# Substitutions in a nanobody against Dicer-like protein 2

The starting design was a 119-residue nanobody that sat across the strands and an adjoining loop of its target, the Dicer dsRNA-binding fold domain of Dicer-like protein 2 from Phaeosphaeria nodorum. All structures and binding effects described here were computed, and none was tested by experiment.

Target sequence: ASQHLHHFCSILGAGPYIDNRPQFEFTEIRPGVITARVILPLTVDPEVRTACALDTWATEKMAKQDAAFEAYKALYVAGLVNDNLLPARQEADDE

Starting nanobody: QLQLVESGGGLVQPGGSLRLSCEASGFISSIHGEGWYRQAPGKQRELVAFILSSGNIHYADSVKGRFTISRDNAKNTVYLQMNSLRPEDTAIYYCAALLAGGYPLRLYWGKGTPVTVSS

Structure prediction before any mutation:
Amino acid sequence: ASQHLHHFCSILGAGPYIDNRPQFEFTEIRPGVITARVILPLTVDPEVRTACALDTWATEKMAKQDAAFEAYKALYVAGLVNDNLLPARQEADDE
Amino acid sequence: QLQLVESGGGLVQPGGSLRLSCEASGFISSIHGEGWYRQAPGKQRELVAFILSSGNIHYADSVKGRFTISRDNAKNTVYLQMNSLRPEDTAIYYCAALLAGGYPLRLYWGKGTPVTVSS
């Protein structure tokens, strides 16, 4: 999910001065219990630009995957990605 | 700005019950989770119970089976039902919230409400 989200963001309207990478934030609600949020580039519709993990995890890596999956779900429901997890307007090859 | 107002604390005998409330106001549309922490004198603040907006709940082992967290979304209020209270539950109880919208994903804290469990 995270790799596909990075790929999706990299092909959105990028210019040399636009950060087109998803940004992840993590919070421990106690040591070893981690949740996450992802923030997509400003070129993404504000309604689906952020997503949070549904659960807590023992590692940042797992919390990141949860948040990334939730972001993909929101993009798919909004019609912004196709069944191959690529932007709906493009049929570009996966990287 | 987000405000968290705790109520329901007080003095109670061992074996008794209290119900804490935390009402949120301000920028509440982006709350990712809410919960309760406590700090006893000379100790570090510790998680008691936390409920994510998904409904997933996490409890400290020391309170499982005795405490129940719940949320009333219509009132923007999170509750902590504390049963079978013990002297070691004595602490200041703090409401906390994670904000996810346009804010950093971090805990925001209430003022705290004291709970004393004593004979």

Numbering is sequential along each chain, without an antibody scheme. The binder's Tyr37, Leu47 and Phe50 gathered around target Ile29, while CDR2 lay against target Leu54 and Asp55. In CDR3, Leu98 rested on target Thr27, and the backbone hydrogen-bonded to target Glu25, Thr27 and Arg37. This design served as the first lead.

## Round 1: alanine 100 to tryptophan

The bottom line on alanine 100 to tryptophan was essentially unchanged predicted binding. This CDR3 residue traded its backbone hydrogen bond to target Arg37 for packing against target Arg37, Thr50, Ala51 and Cys52, while binder Leu105 let go of target Glu25. Gains and losses may have cancelled, and alanine stayed.

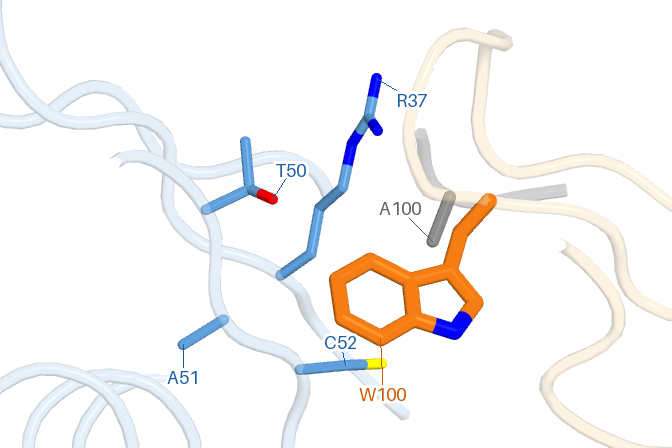
Alanine 100 (gray) to tryptophan (orange), with target Arg37, Thr50, Ala51 and Cys52 in blue. Dashes in these pictures mark polar contacts in a single prediction; the description keeps to bonds found in a majority of the models.

## Round 2: histidine 32 to asparagine

Predicted binding after histidine 32 to asparagine was on par with that of the current lead. Either side chain at this CDR1 position leaned on target Cys52, suggesting that the contact did not need a ring. Histidine was retained.

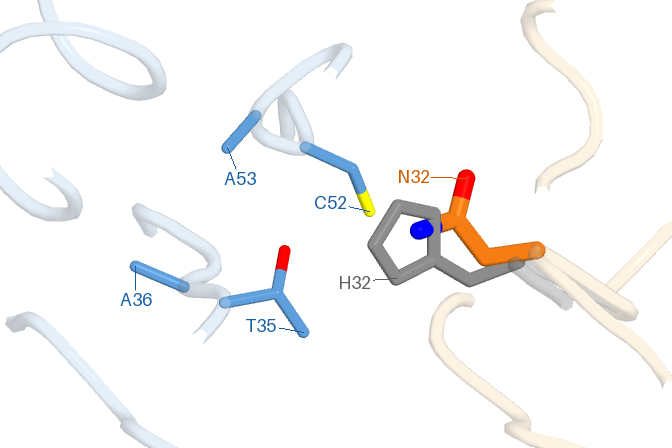
Histidine 32 to asparagine, beside target Thr35, Ala36, Cys52 and Ala53.

## Round 3: leucine 105 to phenylalanine

When leucine 105 to phenylalanine was introduced, the modelled complex was far tighter. Leucine had lain over target Glu25, Phe26, Thr27, Ala36 and Arg37, and phenylalanine extended that footprint to target Thr35. The backbone hydrogen bond to target Thr27 survived, though the one to Glu25 went. A flat ring may have suited these strands better than branched leucine did, which need not mean that extra coverage was the cause. Phe105 was carried forward.

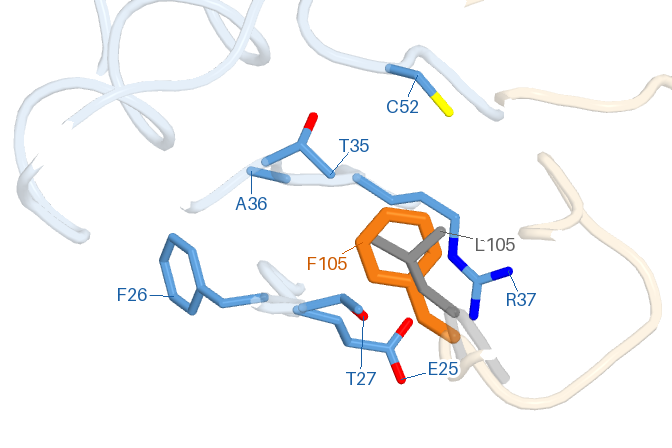
Leucine 105 to phenylalanine, with target Glu25 through Thr27 and Thr35 through Arg37.

## Round 4: tyrosine 103 to tryptophan

With the current lead as the baseline, tyrosine 103 to tryptophan left predicted affinity about level. The new CDR3 residue lay against target Glu25 and Ile39 but gave up a backbone hydrogen bond to target Arg37, which binder Gly102 supplied instead. It looked like an even exchange, and tyrosine stayed.

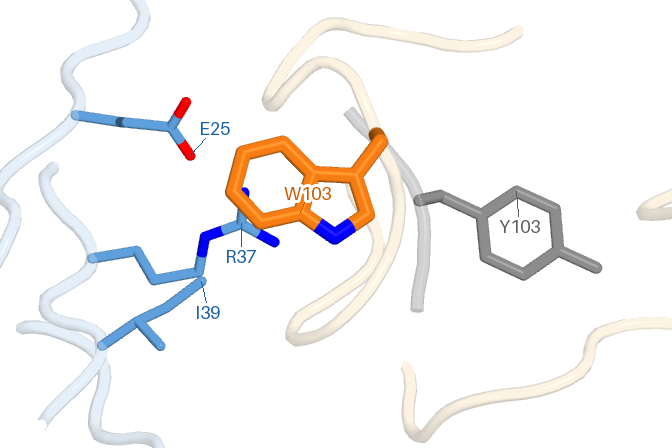
Tyrosine 103 to tryptophan, near target Glu25, Arg37 and Ile39.

## Round 5: histidine 32 to tyrosine

Following histidine 32 to tyrosine, the complex was predicted to hold much as before. In the current lead, histidine touched target Cys52 and hydrogen-bonded to target Thr35. Tyrosine preserved these interactions, added packing with target Thr35 and Ala53, and bonded to the Ala53 backbone. The additions apparently counted for little, and the substitution was set aside.

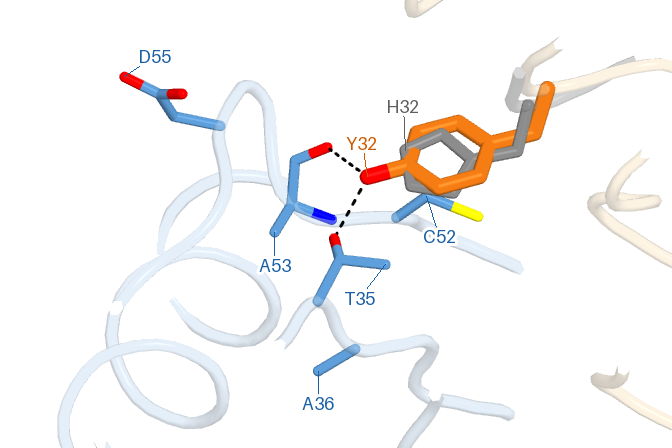
Histidine 32 to tyrosine, with target Thr35, Cys52, Ala53 and Asp55.

## Round 6: leucine 98 to threonine

The verdict on leucine 98 to threonine was far poorer predicted binding. Threonine still touched target Thr27, but binder Tyr37 and His58 both lost their packing against target Ile29, with His58 turning toward target Arg30 and Val33. A shorter, more polar side chain may have given less support to the hydrophobic cluster around target Ile29. Leucine was kept.

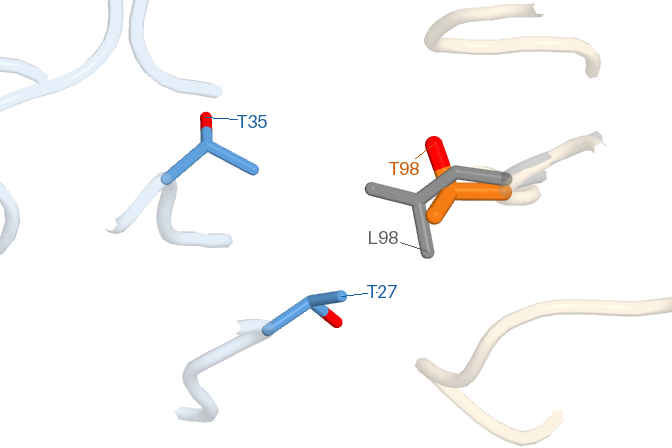
Leucine 98 to threonine, beside target Thr27 and Thr35.

## Round 7: histidine 58 to serine

Computed binding after histidine 58 to serine roughly matched that of the current lead. This CDR2 histidine had rested against target Ile29 and Thr56 and hydrogen-bonded to the latter. Serine only grazed that surface, and binder Asn56 lost its bond to the backbone of target Leu54. Those contacts seemed dispensable, but with nothing gained, histidine remained.

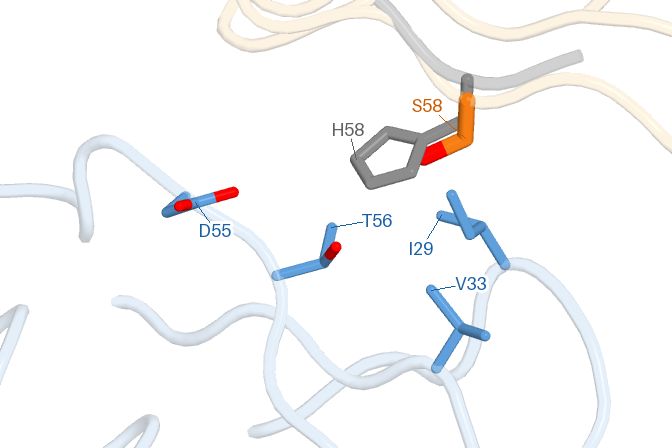
Histidine 58 to serine, with target Ile29, Val33, Asp55 and Thr56.

## Round 8: leucine 99 to proline

When leucine 99 to proline was introduced, the predicted complex was tighter. Both residues merely brushed target Arg37, and the only new contact was a hydrogen bond from binder His58 to target Asp55, so the contacts offered little explanation. Proline restricts backbone rotation and may have steadied CDR3 in its bound shape. Pro99 joined Phe105 in the current lead.

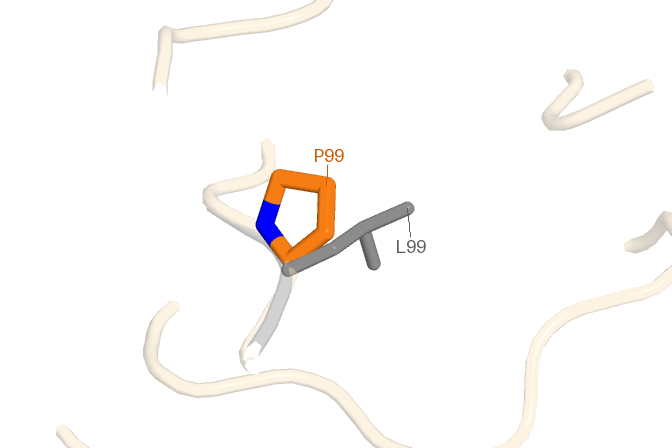
Leucine 99 to proline, with no target residue close enough to be drawn.

## Round 9: histidine 58 to aspartate

Against the current lead, histidine 58 to aspartate kept expected affinity near baseline. The carboxylate formed a salt bridge with target Arg30, replacing histidine's contacts with target Ile29, Asp55 and Thr56. Pairing charges costs both partners some of their hydration, which may be why the trade brought no advantage. It was not adopted.

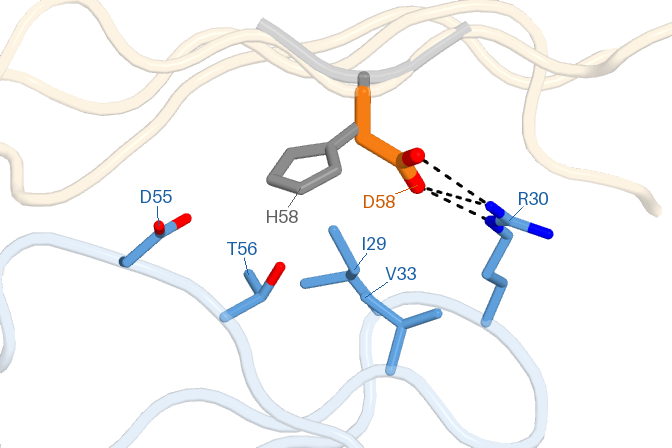
Histidine 58 to aspartate, among target Ile29, Arg30, Asp55 and Thr56.

## Round 10: phenylalanine 105 to proline

With phenylalanine 105 changed to proline, the modelled complex stayed about as stable as before. Proline kept the backbone hydrogen bond to target Thr27 and still lay against target Glu25 and Arg37, but the rest of the ring's packing disappeared. Broad coverage of the strands thus seemed optional, or perhaps proline's rigidity made up for it. Phenylalanine remained in the current lead.

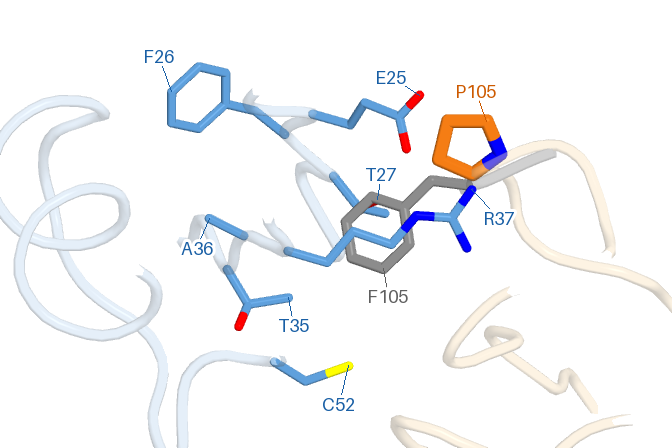
Phenylalanine 105 to proline, over target Glu25 through Thr27 and Thr35 through Arg37.

## Round 11: leucine 98 to tyrosine

The upshot of leucine 98 to tyrosine was much weaker predicted binding. Tyrosine kept the packing with target Thr27, reached target Ile29, and hydrogen-bonded to target Thr27 and the Glu28 backbone. However, binder Phe105 lost its backbone bond to target Thr27, and CDR2 lost contacts with target Asp55. The larger, polar ring may have made room for itself at the expense of the surrounding fit. Leucine stayed.

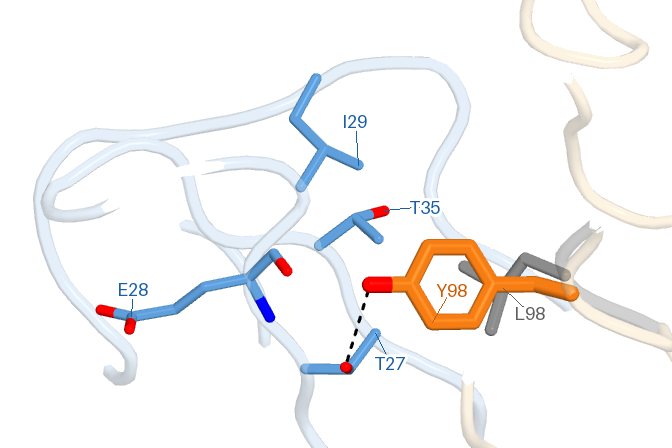
Leucine 98 to tyrosine, beside target Thr27, Glu28, Ile29 and Thr35.

## Round 12: glycine 101 to glutamine

Binding after glycine 101 to glutamine was predicted to be comparable to that of the current lead. Glycine had only skimmed target Arg37, whereas glutamine settled against target Thr50 without altering other contacts. CDR3 apparently had room for a side chain here but little use for this one, and glycine was retained.

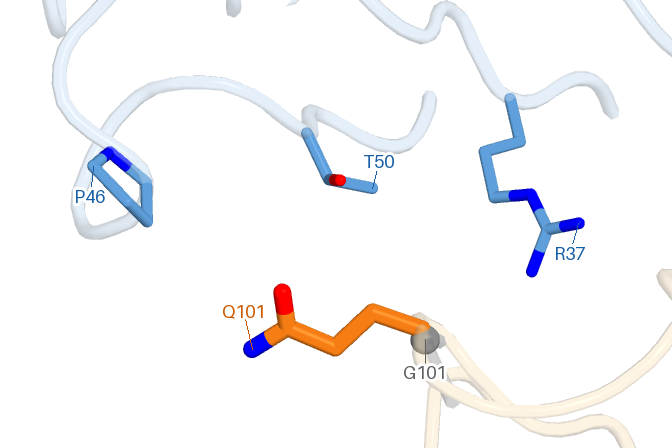
Glycine 101 to glutamine, near target Arg37, Pro46 and Thr50.

## Round 13: tyrosine 59 to glutamine

When tyrosine 59 to glutamine was introduced, the computed strength of the complex hardly differed. Tyrosine had made no lasting contact with the target, and glutamine came only marginally within reach of target Arg30. This CDR2 position was probably too peripheral to matter, and the current lead stood.

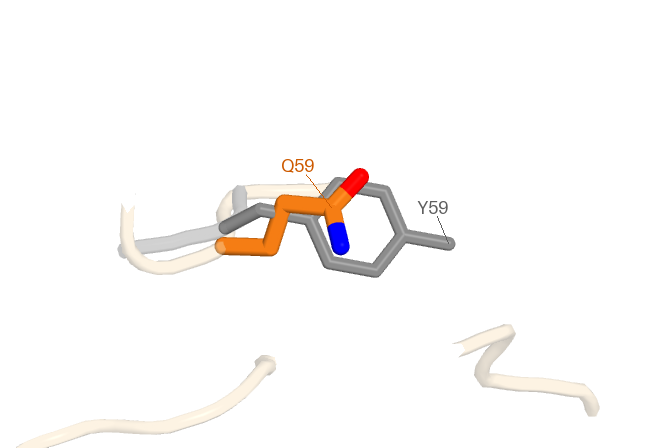
Tyrosine 59 to glutamine, with no target residue near enough to appear.

## Round 14: phenylalanine 105 to leucine

Relative to the current lead, phenylalanine 105 to leucine lowered predicted affinity. The original residue, now in the company of Pro99, lacked phenylalanine's packing with target Thr35 and Ala36 and its backbone bond to target Thr27. Binder Tyr37 also lost its packing with target Ile29. Since the smaller proline had been tolerated, an awkward fit of leucine seemed a likelier cause than lost surface alone. The reversion was dropped.

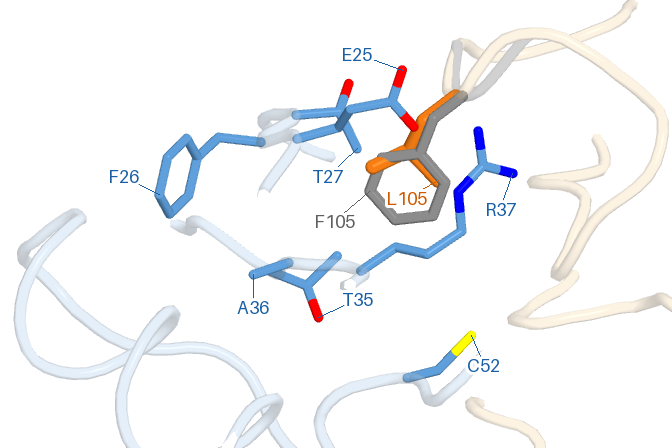
Phenylalanine 105 to leucine, with target Glu25 through Thr27 and Thr35 through Arg37.

## Round 15: histidine 58 to glutamate

After histidine 58 to glutamate, the complex was expected to hold about as well as before. Glutamate formed a salt bridge with target Arg30 and lay along target Ile29 and Val33, giving up histidine's hydrogen bonds to target Asp55 and Thr56. As with aspartate, one modest set of interactions seemed to replace another, and histidine stayed.

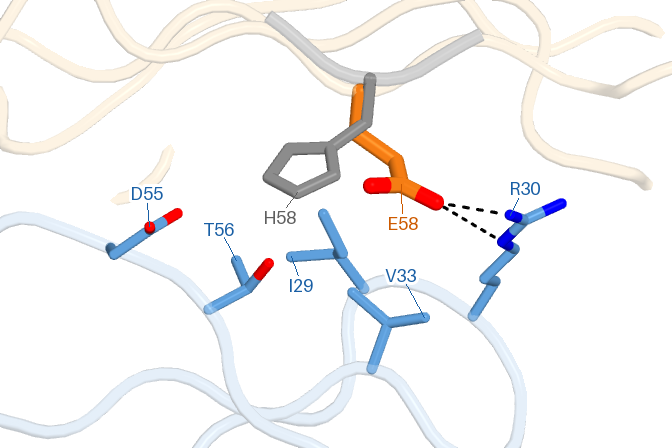
Histidine 58 to glutamate, among target Ile29, Arg30, Val33, Asp55 and Thr56.

## Round 16: phenylalanine 105 to tyrosine

The bottom line on phenylalanine 105 to tyrosine was improved predicted binding. Tyrosine preserved the backbone bond to target Thr27 and the ring's packing, except with target Thr35, and added a hydrogen bond to the backbone of target Ala36. Binder His32 meanwhile moved its hydrogen bond from target Thr35 to the backbone of target Ala53. The hydroxyl may have helped a ring sit beside polar main-chain groups, though that would not make a ring necessary. Tyr105 entered the current lead alongside Pro99.

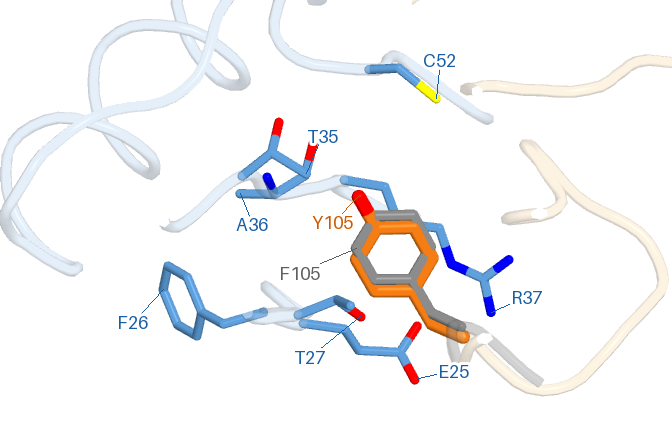
Phenylalanine 105 to tyrosine, against target Glu25 through Thr27 and Thr35 through Arg37.

## Round 17: tyrosine 103 to glutamine

Modelled binding after tyrosine 103 to glutamine was on par with that of the current lead. Both residues hydrogen-bonded to target Arg37 through their own backbone, which probably explains why the side chain mattered so little. Tyrosine was kept.

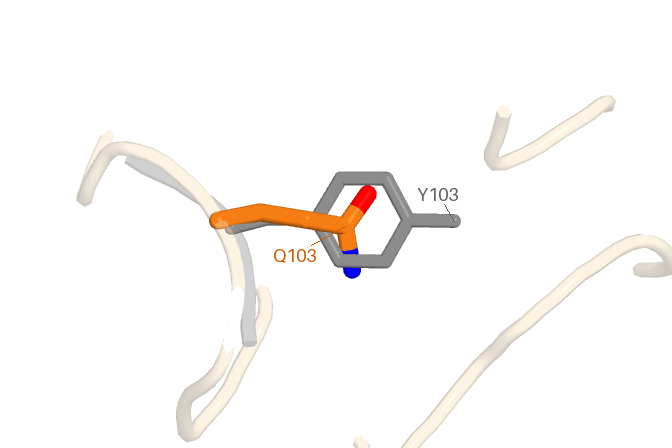
Tyrosine 103 to glutamine, with no target residue close enough to be shown.

## Round 18: tyrosine 105 to alanine

With the current lead as the baseline, tyrosine 105 to alanine left predicted affinity about the same. Alanine retained only the packing with target Glu25 and Arg37 and the backbone bond to target Thr27. Elsewhere, binder His32 gained a hydrogen bond to target Thr35, and the binder's Pro99 backbone gained one to target Arg37. These may have compensated, but the contacts did not fully explain why losing the ring cost so little. Tyrosine stayed.

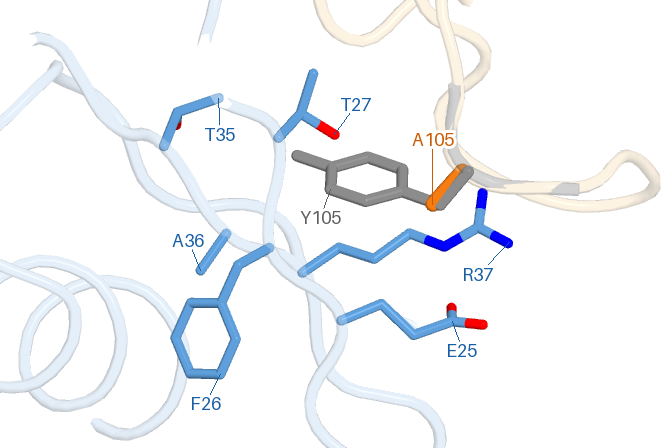
Tyrosine 105 to alanine, over target Glu25 through Thr27 and Thr35 through Arg37.

## The final design: leucine 99 to proline and leucine 105 to tyrosine

The best design came from round 16 and differed from the start only by Pro99 and Tyr105. It was predicted to bind far better than the starting nanobody, and its interface was modelled with confidence.

Final nanobody: QLQLVESGGGLVQPGGSLRLSCEASGFISSIHGEGWYRQAPGKQRELVAFILSSGNIHYADSVKGRFTISRDNAKNTVYLQMNSLRPEDTAIYYCAALPAGGYPYRLYWGKGTPVTVSS

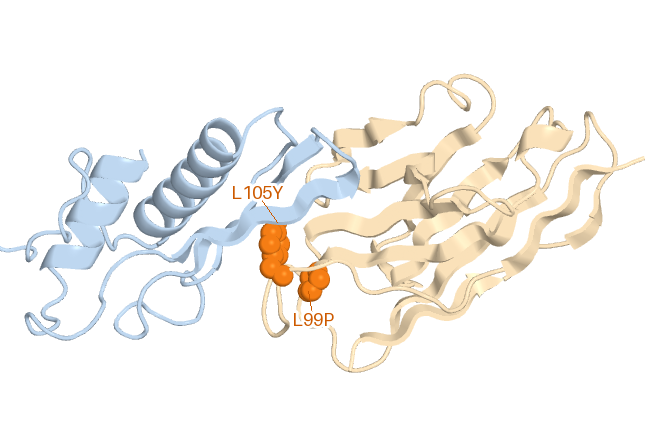
The whole final complex, with the target pale blue, the binder pale orange, and the side chains of binder Pro99 and Tyr105 as orange spheres.

## What this target wants from a binder

The predictions favored a binder that surrounded target Ile29 with aromatic and aliphatic side chains, here Tyr37, Leu47 and Phe50, and offered CDR3 backbone hydrogen bonds to target Thr27 and Arg37. Binder Leu52, Ser54 and Asn56 held the target loop at Leu54 and Asp55. These framework and CDR2 residues were never varied, so their importance was inferred from contacts alone.

The clearest preferences lay in CDR3. Position 98 favored leucine, a medium-sized nonpolar side chain, and both threonine and tyrosine were choices to avoid. Position 99 favored proline over leucine, possibly for loop shape. At position 105, tyrosine outperformed phenylalanine and leucine fared worst, yet alanine roughly matched tyrosine and proline roughly matched phenylalanine. The models therefore accepted either a flat ring or a compact residue there, each with its backbone bonded to target Thr27.

Binder positions 32, 58, 59, 100, 101 and 103 tolerated the substitutions tried, but neither larger side chains nor a salt bridge to target Arg30 improved predicted binding. The predictions appeared to favor a well-seated CDR3 on the target's strands over additional contacts around it.